# Designing a minibinder for Daud_0916

The binder covers a surface of the UPF0473 protein Daud_0916, from Desulforudis audaxviator, where a tryptophan-bearing helical stretch meets nonpolar strand residues and an acidic loop. Every effect on binding described here, like every structure, comes from computation rather than experiment.

Target sequence: MTMTSEEVITLIDEEGVEHDFTVLDILEVDGTEYAILIPVDDEEQEDEVVIFKFTEDDEGNEILVEIEDDEWEKVADAWQEKVGREH

Starting binder, 88 residues: SRLMMLIKYLITITLQFRFLARKGGSEEAKELARITVKVLKKALKGELSEDEIKEFLLEQVDNARRIAKEHGFDTSKQDELEKLVKSQ

Co-folded model of the target and the binder:
Amino acid sequence: MTMTSEEVITLIDEEGVEHDFTVLDILEVDGTEYAILIPVDDEEQEDEVVIFKFTEDDEGNEILVEIEDDEWEKVADAWQEKVGREH
Amino acid sequence: SRLMMLIKYLITITLQFRFLARKGGSEEAKELARITVKVLKKALKGELSEDEIKEFLLEQVDNARRIAKEHGFDTSKQDELEKLVKSQ
Repeated sequence: MTMTSEEVITLIDEEGVEHDFTVLDILEVDGTEYAILIPVDDEEQEDEVVIFKFTEDDEGNEILVEIEDDEWEKVADAWQEKVGREH
Repeated sequence: SRLMMLIKYLITITLQFRFLARKGGSEEAKELARITVKVLKKALKGELSEDEIKEFLLEQVDNARRIAKEHGFDTSKQDELEKLVKSQ
């Protein structure tokens, strides 16, 4: 990831509403790809880092779904290990 | 680059605060996560110097270590991040 480059993706929630996110990084853990994101828009939104995973819907289309708390720790730990090796 | 690594450390501390907020139930960690994302956004825009980012990171590692102890979590993640930040 380049420091000055912003990659923005648009995700559509279950209600059909579009949300824009800046992609901070993508990493693979145990064969699954994860995206670390921050919301781009809306001062009124709570600023939080979110983690989504790449998976497939019932039709085989690639989709992103927000991970649960139990996956959060695994991915965050893998991220810190990756960053520590990059020193 | 030094800046790139400091930004990655900002991401790291944000993730640590998010963990403490959700698993630890810490309202303070929730607020610190929000503040850190704002600093991360400024850093990505080039609005902060490397020294400003480093100083902020060291302050937040201290905060995260304290909160982790208060909620019964070990502090090895904070200790390791502190070493990485100080090396920059």

Each mutant is made from the running best binder and compared with it.

## Helix 1 and its neighbours

What does Tyr9→Asp do in binder helix 1?

Predicted binding is slightly improved, and this mutant becomes the running best. Tyrosine rests against target Val83, whereas aspartate hydrogen-bonds to target His87, which also gains a contact with binder Gln88. A small polar group may suit this edge of the site.

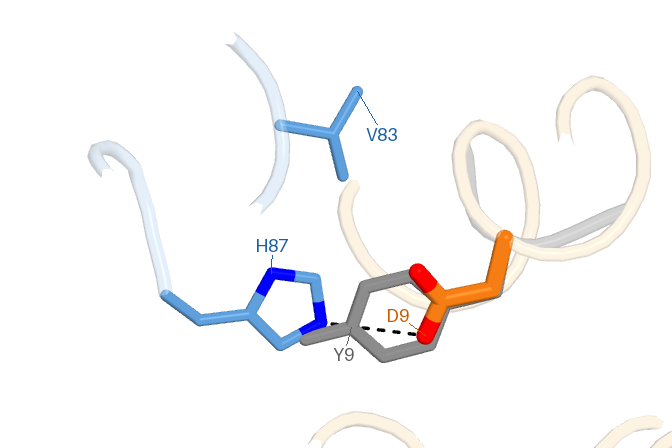
Tyr9→Asp beside target Val83 and His87, with the old side chain gray, the new one orange and target residues blue. Dashes in these pictures mark polar contacts in a single prediction; a bond that most other predictions lack is treated as absent in the text.

How does Lys8→Pro + Arg18→Gln + Lys77→Ile fare?

Predicted binding is essentially unchanged, so the running best stays. Binder positions 8, 18 and 77 all give up salt bridges, while Gln18 hydrogen-bonds to the backbone of target Val49. Gains and losses may cancel, but this mutant cannot separate them.

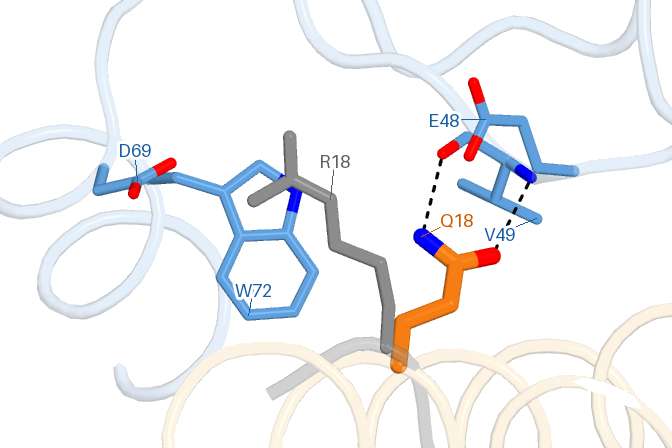
Arg18→Gln with target Glu48, Val49, Asp69 and Trp72.

What follows from Val37→Tyr in helix 2?

The mutant is predicted to bind more weakly and is set aside. The ring keeps valine's contacts with target Asp47 and Glu48 and adds Ile38 and Val49. However, binder Lys41 loses its salt bridge to target Asp47 and its hydrogen bond to the Pro39 backbone, suggesting that the bulk displaces a useful neighbour.

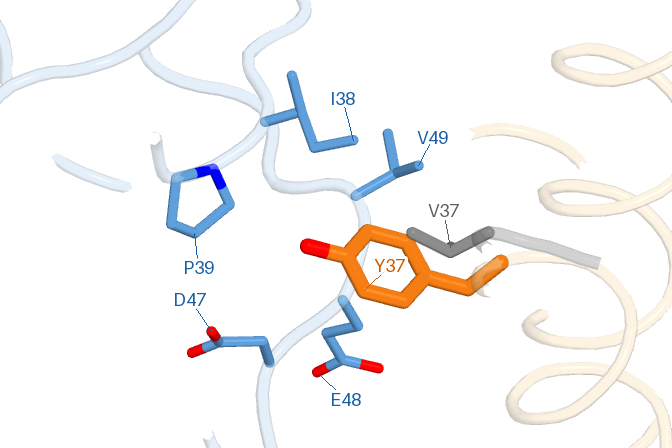
Val37→Tyr among target Ile38, Pro39, Asp47, Glu48 and Val49.

## Along the target's helical face

Does Glu80→Thr in helix 4 matter?

The score is about level, and the mutation is not kept. Both side chains only graze target Gln80, so there is probably little to gain or lose.

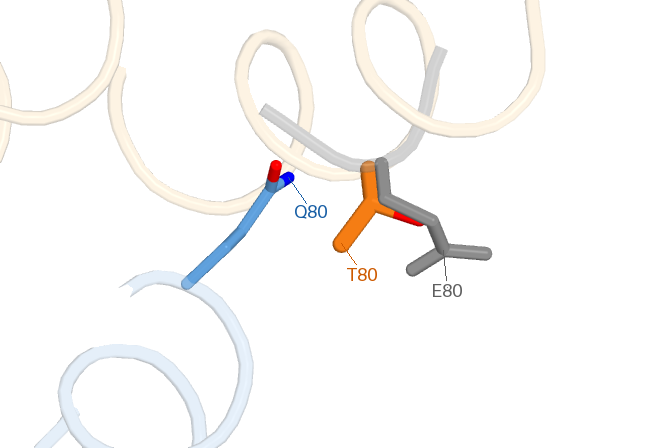
Binder Glu80→Thr near target Gln80.

What about Lys23→Arg, late in helix 1?

Predicted binding holds steady, and lysine stays. Arginine replaces a glancing contact with target Asp69 by a salt bridge to Glu73. Such pairs often add little when water competes for both charges.

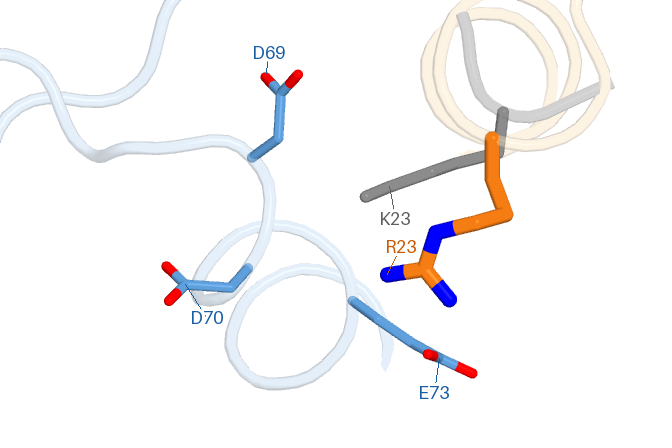
Lys23→Arg with target Asp69, Asp70 and Glu73.

How does the design respond to Ile11→Arg in helix 1?

Predicted binding is sharply reduced, and the mutant is dropped. Isoleucine nestles against target Leu24 and Trp79. The mutant cannot be placed reliably on the target, so its contacts are unknown, but burying a long, charged side chain in this nonpolar patch is probably costly.

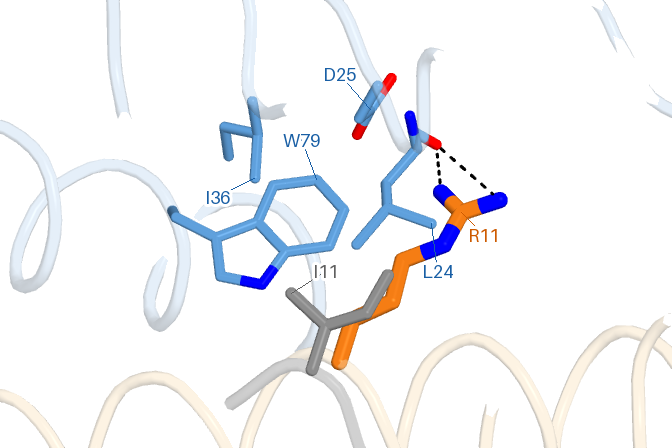
Ile11→Arg with target Leu24, Asp25, Ile36 and Trp79.

What comes of Met5→Arg + Lys8→Ile + Arg22→Lys, all in helix 1?

The combination underperforms in silico and is discarded. Binder positions 5 and 8 both lose contact with target Glu86, while position 22 switches its salt bridge from target Glu48 to Asp69. The hydrogen bonds from binder Asp9 to target His87 and from binder Thr12 to target Trp79 also disappear. No single mutation can be blamed.

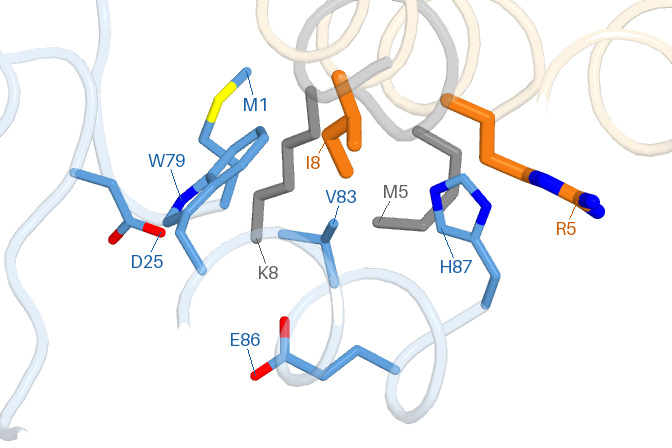
Lys8→Ile and Met5→Arg near target Trp79, Val83, Glu86 and His87.

What is the effect of Thr12→Gln, midway along helix 1?

It is far inferior by the score, so threonine remains. Threonine hydrogen-bonds to target Trp79 and touches Gln80. Glutamine lies against target Trp79 and Val83 without that bond, and binder Lys8 loses its Trp79 contact. The longer side chain seems unable to put its polar group in the same place.

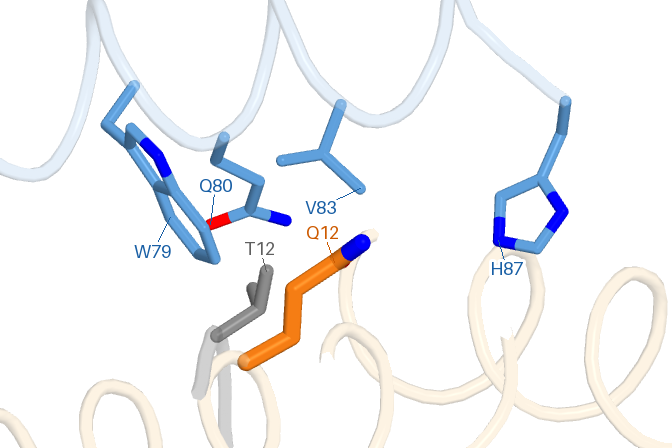
Thr12→Gln with target Trp79, Gln80, Val83 and His87.

How does Lys77→Ile in helix 4 behave alone?

Predicted binding is much the same, and the running best stands. Salt bridges to target Glu73 and Asp77 vanish, but isoleucine leans on target Gln80 and preserves the backbone hydrogen bond to it. The charge appears dispensable.

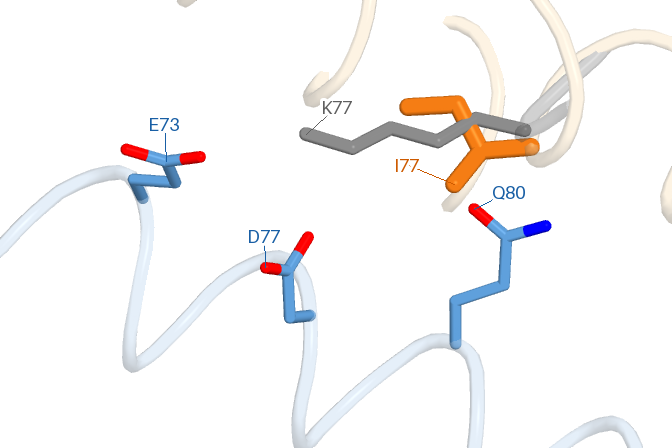
Binder Lys77→Ile with target Glu73, Asp77 and Gln80.

What happens with Lys8→Val + Lys41→Val + Lys77→His?

This set is predicted to diminish binding greatly and is not adopted. No dependable bound structure emerges. The lysines it removes all form salt bridges, and binder Lys41 also holds target Ile38 and the Pro39 backbone. Since position 77 tolerates isoleucine, positions 8 and 41 are likelier causes, though neither is isolated.

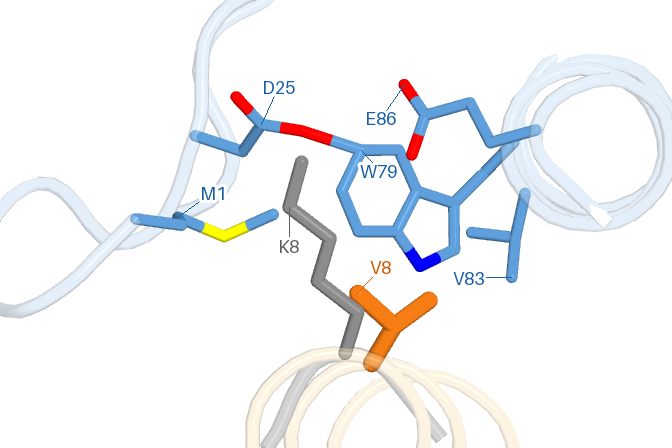
Lys8→Val near target Asp25, Trp79, Val83 and Glu86.

## Around target Trp72 and binder helix 2

What does Arg18→Gln in helix 1 do by itself?

The mutant is predicted to bind more tightly and becomes the running best. Arginine's salt bridge to target Glu48 gives way to a hydrogen bond with the Val49 backbone, and glutamine fits against target Glu48, Val49 and Trp72. Binder Phe19 and Arg22 also reach that tryptophan. A shorter, neutral amide may let the helix settle closer. In the earlier combination, this benefit may be offset by Lys8→Pro, since proline tends to disrupt helices.

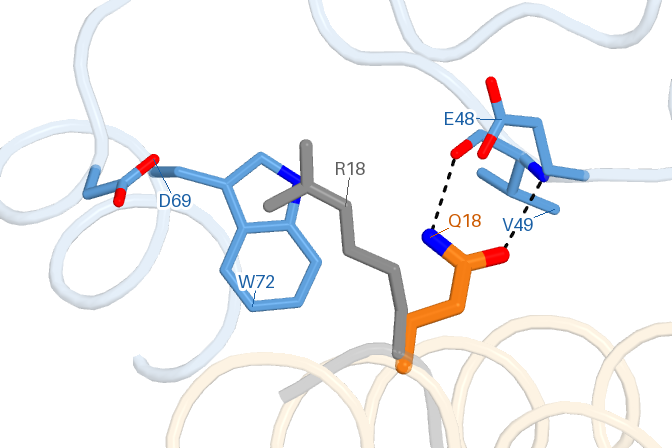
Arg18→Gln beside target Glu48, Val49, Asp69 and Trp72.

Does Ile35→Glu in helix 2 make a difference?

Predicted binding barely moves, and isoleucine is retained. Neither residue makes lasting contact with the target, which probably explains why the added charge is tolerated.

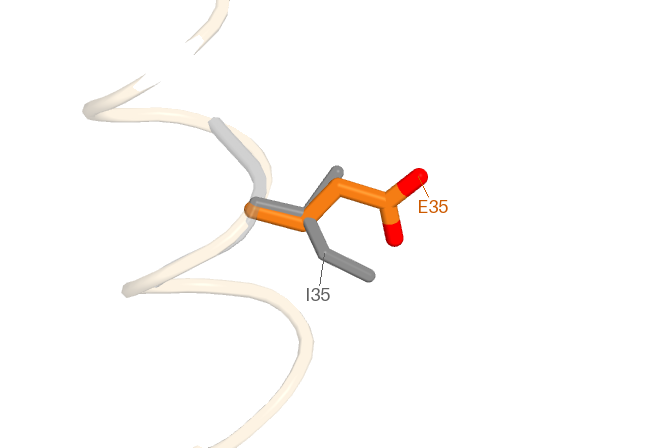
Ile35→Glu, with no target residue near enough to draw.

Where does Phe19→Tyr + Thr36→Ser + Leu44→Arg lead?

It outperforms the running best in silico, and all three mutations carry forward. In helix 1, Tyr19 keeps phenylalanine's contacts with target Trp72 and Glu73. In helix 2, Arg44 lies against target Leu24, which leucine only brushes, while position 36 has no steady partner before or after. Arginine's reach or tyrosine's more polar ring could help, but the credit cannot be divided.

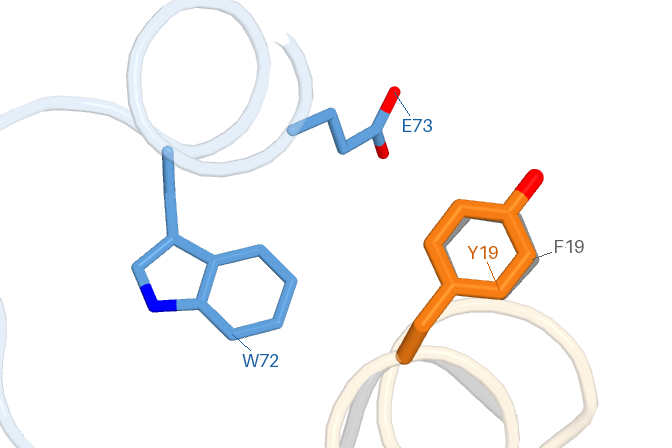
Phe19→Tyr against target Trp72 and Glu73.

## Polar contacts across the site

How does Lys23→Arg fare in this new background?

Predicted binding is again about unchanged, so lysine stays. It already pairs with target Glu73, and arginine adds a bridge to Asp70. The extra ion pair apparently offers little net benefit.

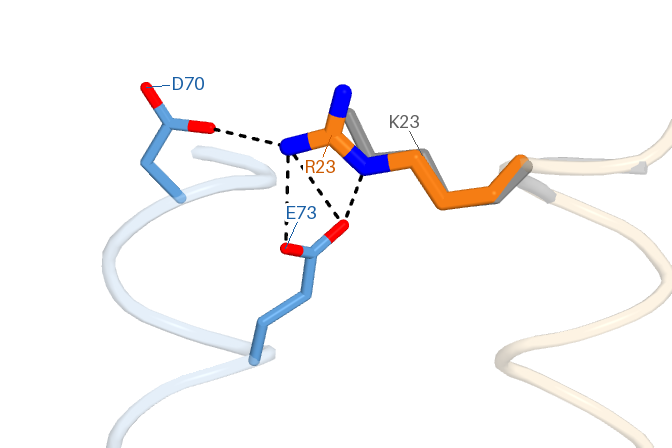
Lys23→Arg beside target Asp70 and Glu73.

What results from Thr12→Val?

Predicted binding is reduced, and the mutation is rejected. Valine keeps the contact with target Gln80 and adds Val83, but has no hydroxyl to bond with Trp79. Because valine is close to threonine in shape, and glutamine also loses this bond, the bond itself probably matters.

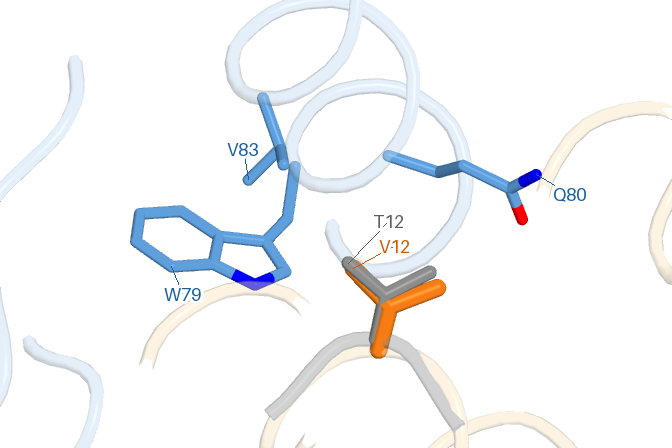
Thr12→Val with target Trp79, Gln80 and Val83.

And Lys77→Tyr in helix 4?

The two designs are comparable by the score, leaving the running best in place. Tyrosine exchanges the salt bridge to target Asp77 for a hydrogen bond and rests on that residue and Gln80. The backbone hydrogen bond to target Gln80 persists, as with isoleucine, perhaps explaining this position's tolerance.

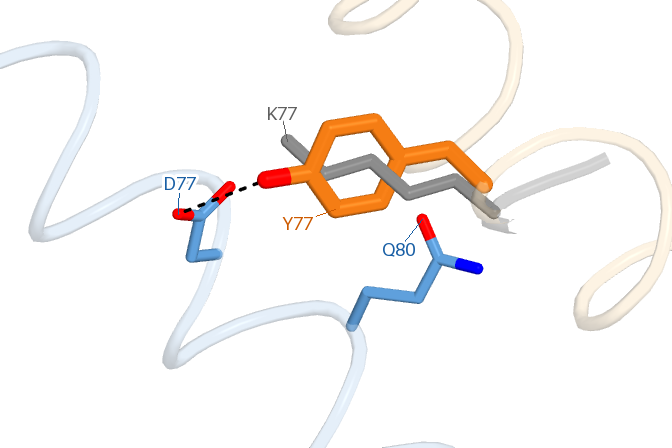
Binder Lys77→Tyr with target Asp77 and Gln80.

What does Lys30→Arg change in helix 2?

Predicted binding shows no clear shift, and the mutation is left out. Lysine's salt bridge to target Glu46 is lost and arginine finds no stable partner, suggesting that this loop contact contributes little.

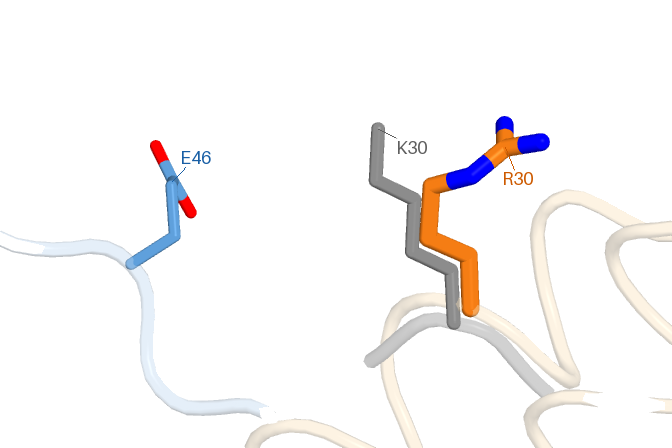
Lys30→Arg near target Glu46.

## The interface as a whole

The best design carries Tyr9→Asp + Arg18→Gln + Phe19→Tyr + Thr36→Ser + Leu44→Arg. It is predicted to bind far more tightly than the starting binder, with a confidently modelled interface.

Its sequence: SRLMMLIKDLITITLQFQYLARKGGSEEAKELARISVKVLKKARKGELSEDEIKEFLLEQVDNARRIAKEHGFDTSKQDELEKLVKSQ

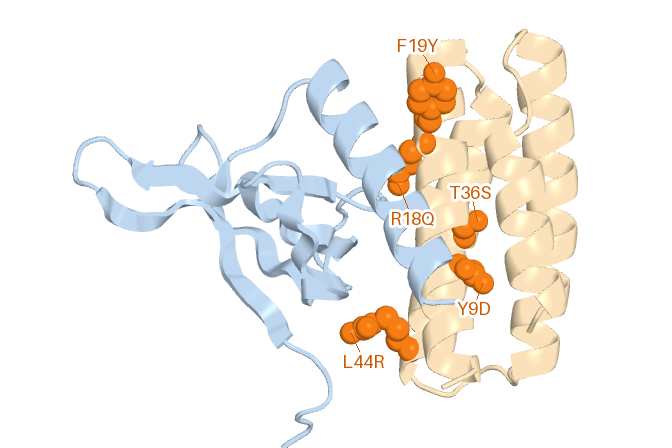
The whole complex, with the target pale blue, the binder pale orange and side chains that differ from the start as orange spheres.

The predictions favor an interface carried by binder helix 1. Nonpolar Ile11 covers target Leu24 and Trp79, while Leu15, never varied, spans target Trp72 and Trp79. Well-placed neutral groups flank it: the small hydroxyl of Thr12 for target Trp79 and the amide of Gln18 for the target Val49 backbone. An aromatic ring at binder position 19 meets target Trp72, and binder Asp9 offers a slight benefit near target His87.

In helix 2, the predictions favor compact Val37, apparently leaving Lys41 free to reach the target's loop, while Arg44 is supported only together with Tyr19 and Ser36. They disfavor arginine at binder position 11, loss of the hydroxyl at 12, a bulky ring at 37, and removing the lysines at 8, 41 and 77 together. Although the target is acidic, adding or removing salt bridges at binder positions 23, 30 or 77 alone does little to predicted binding.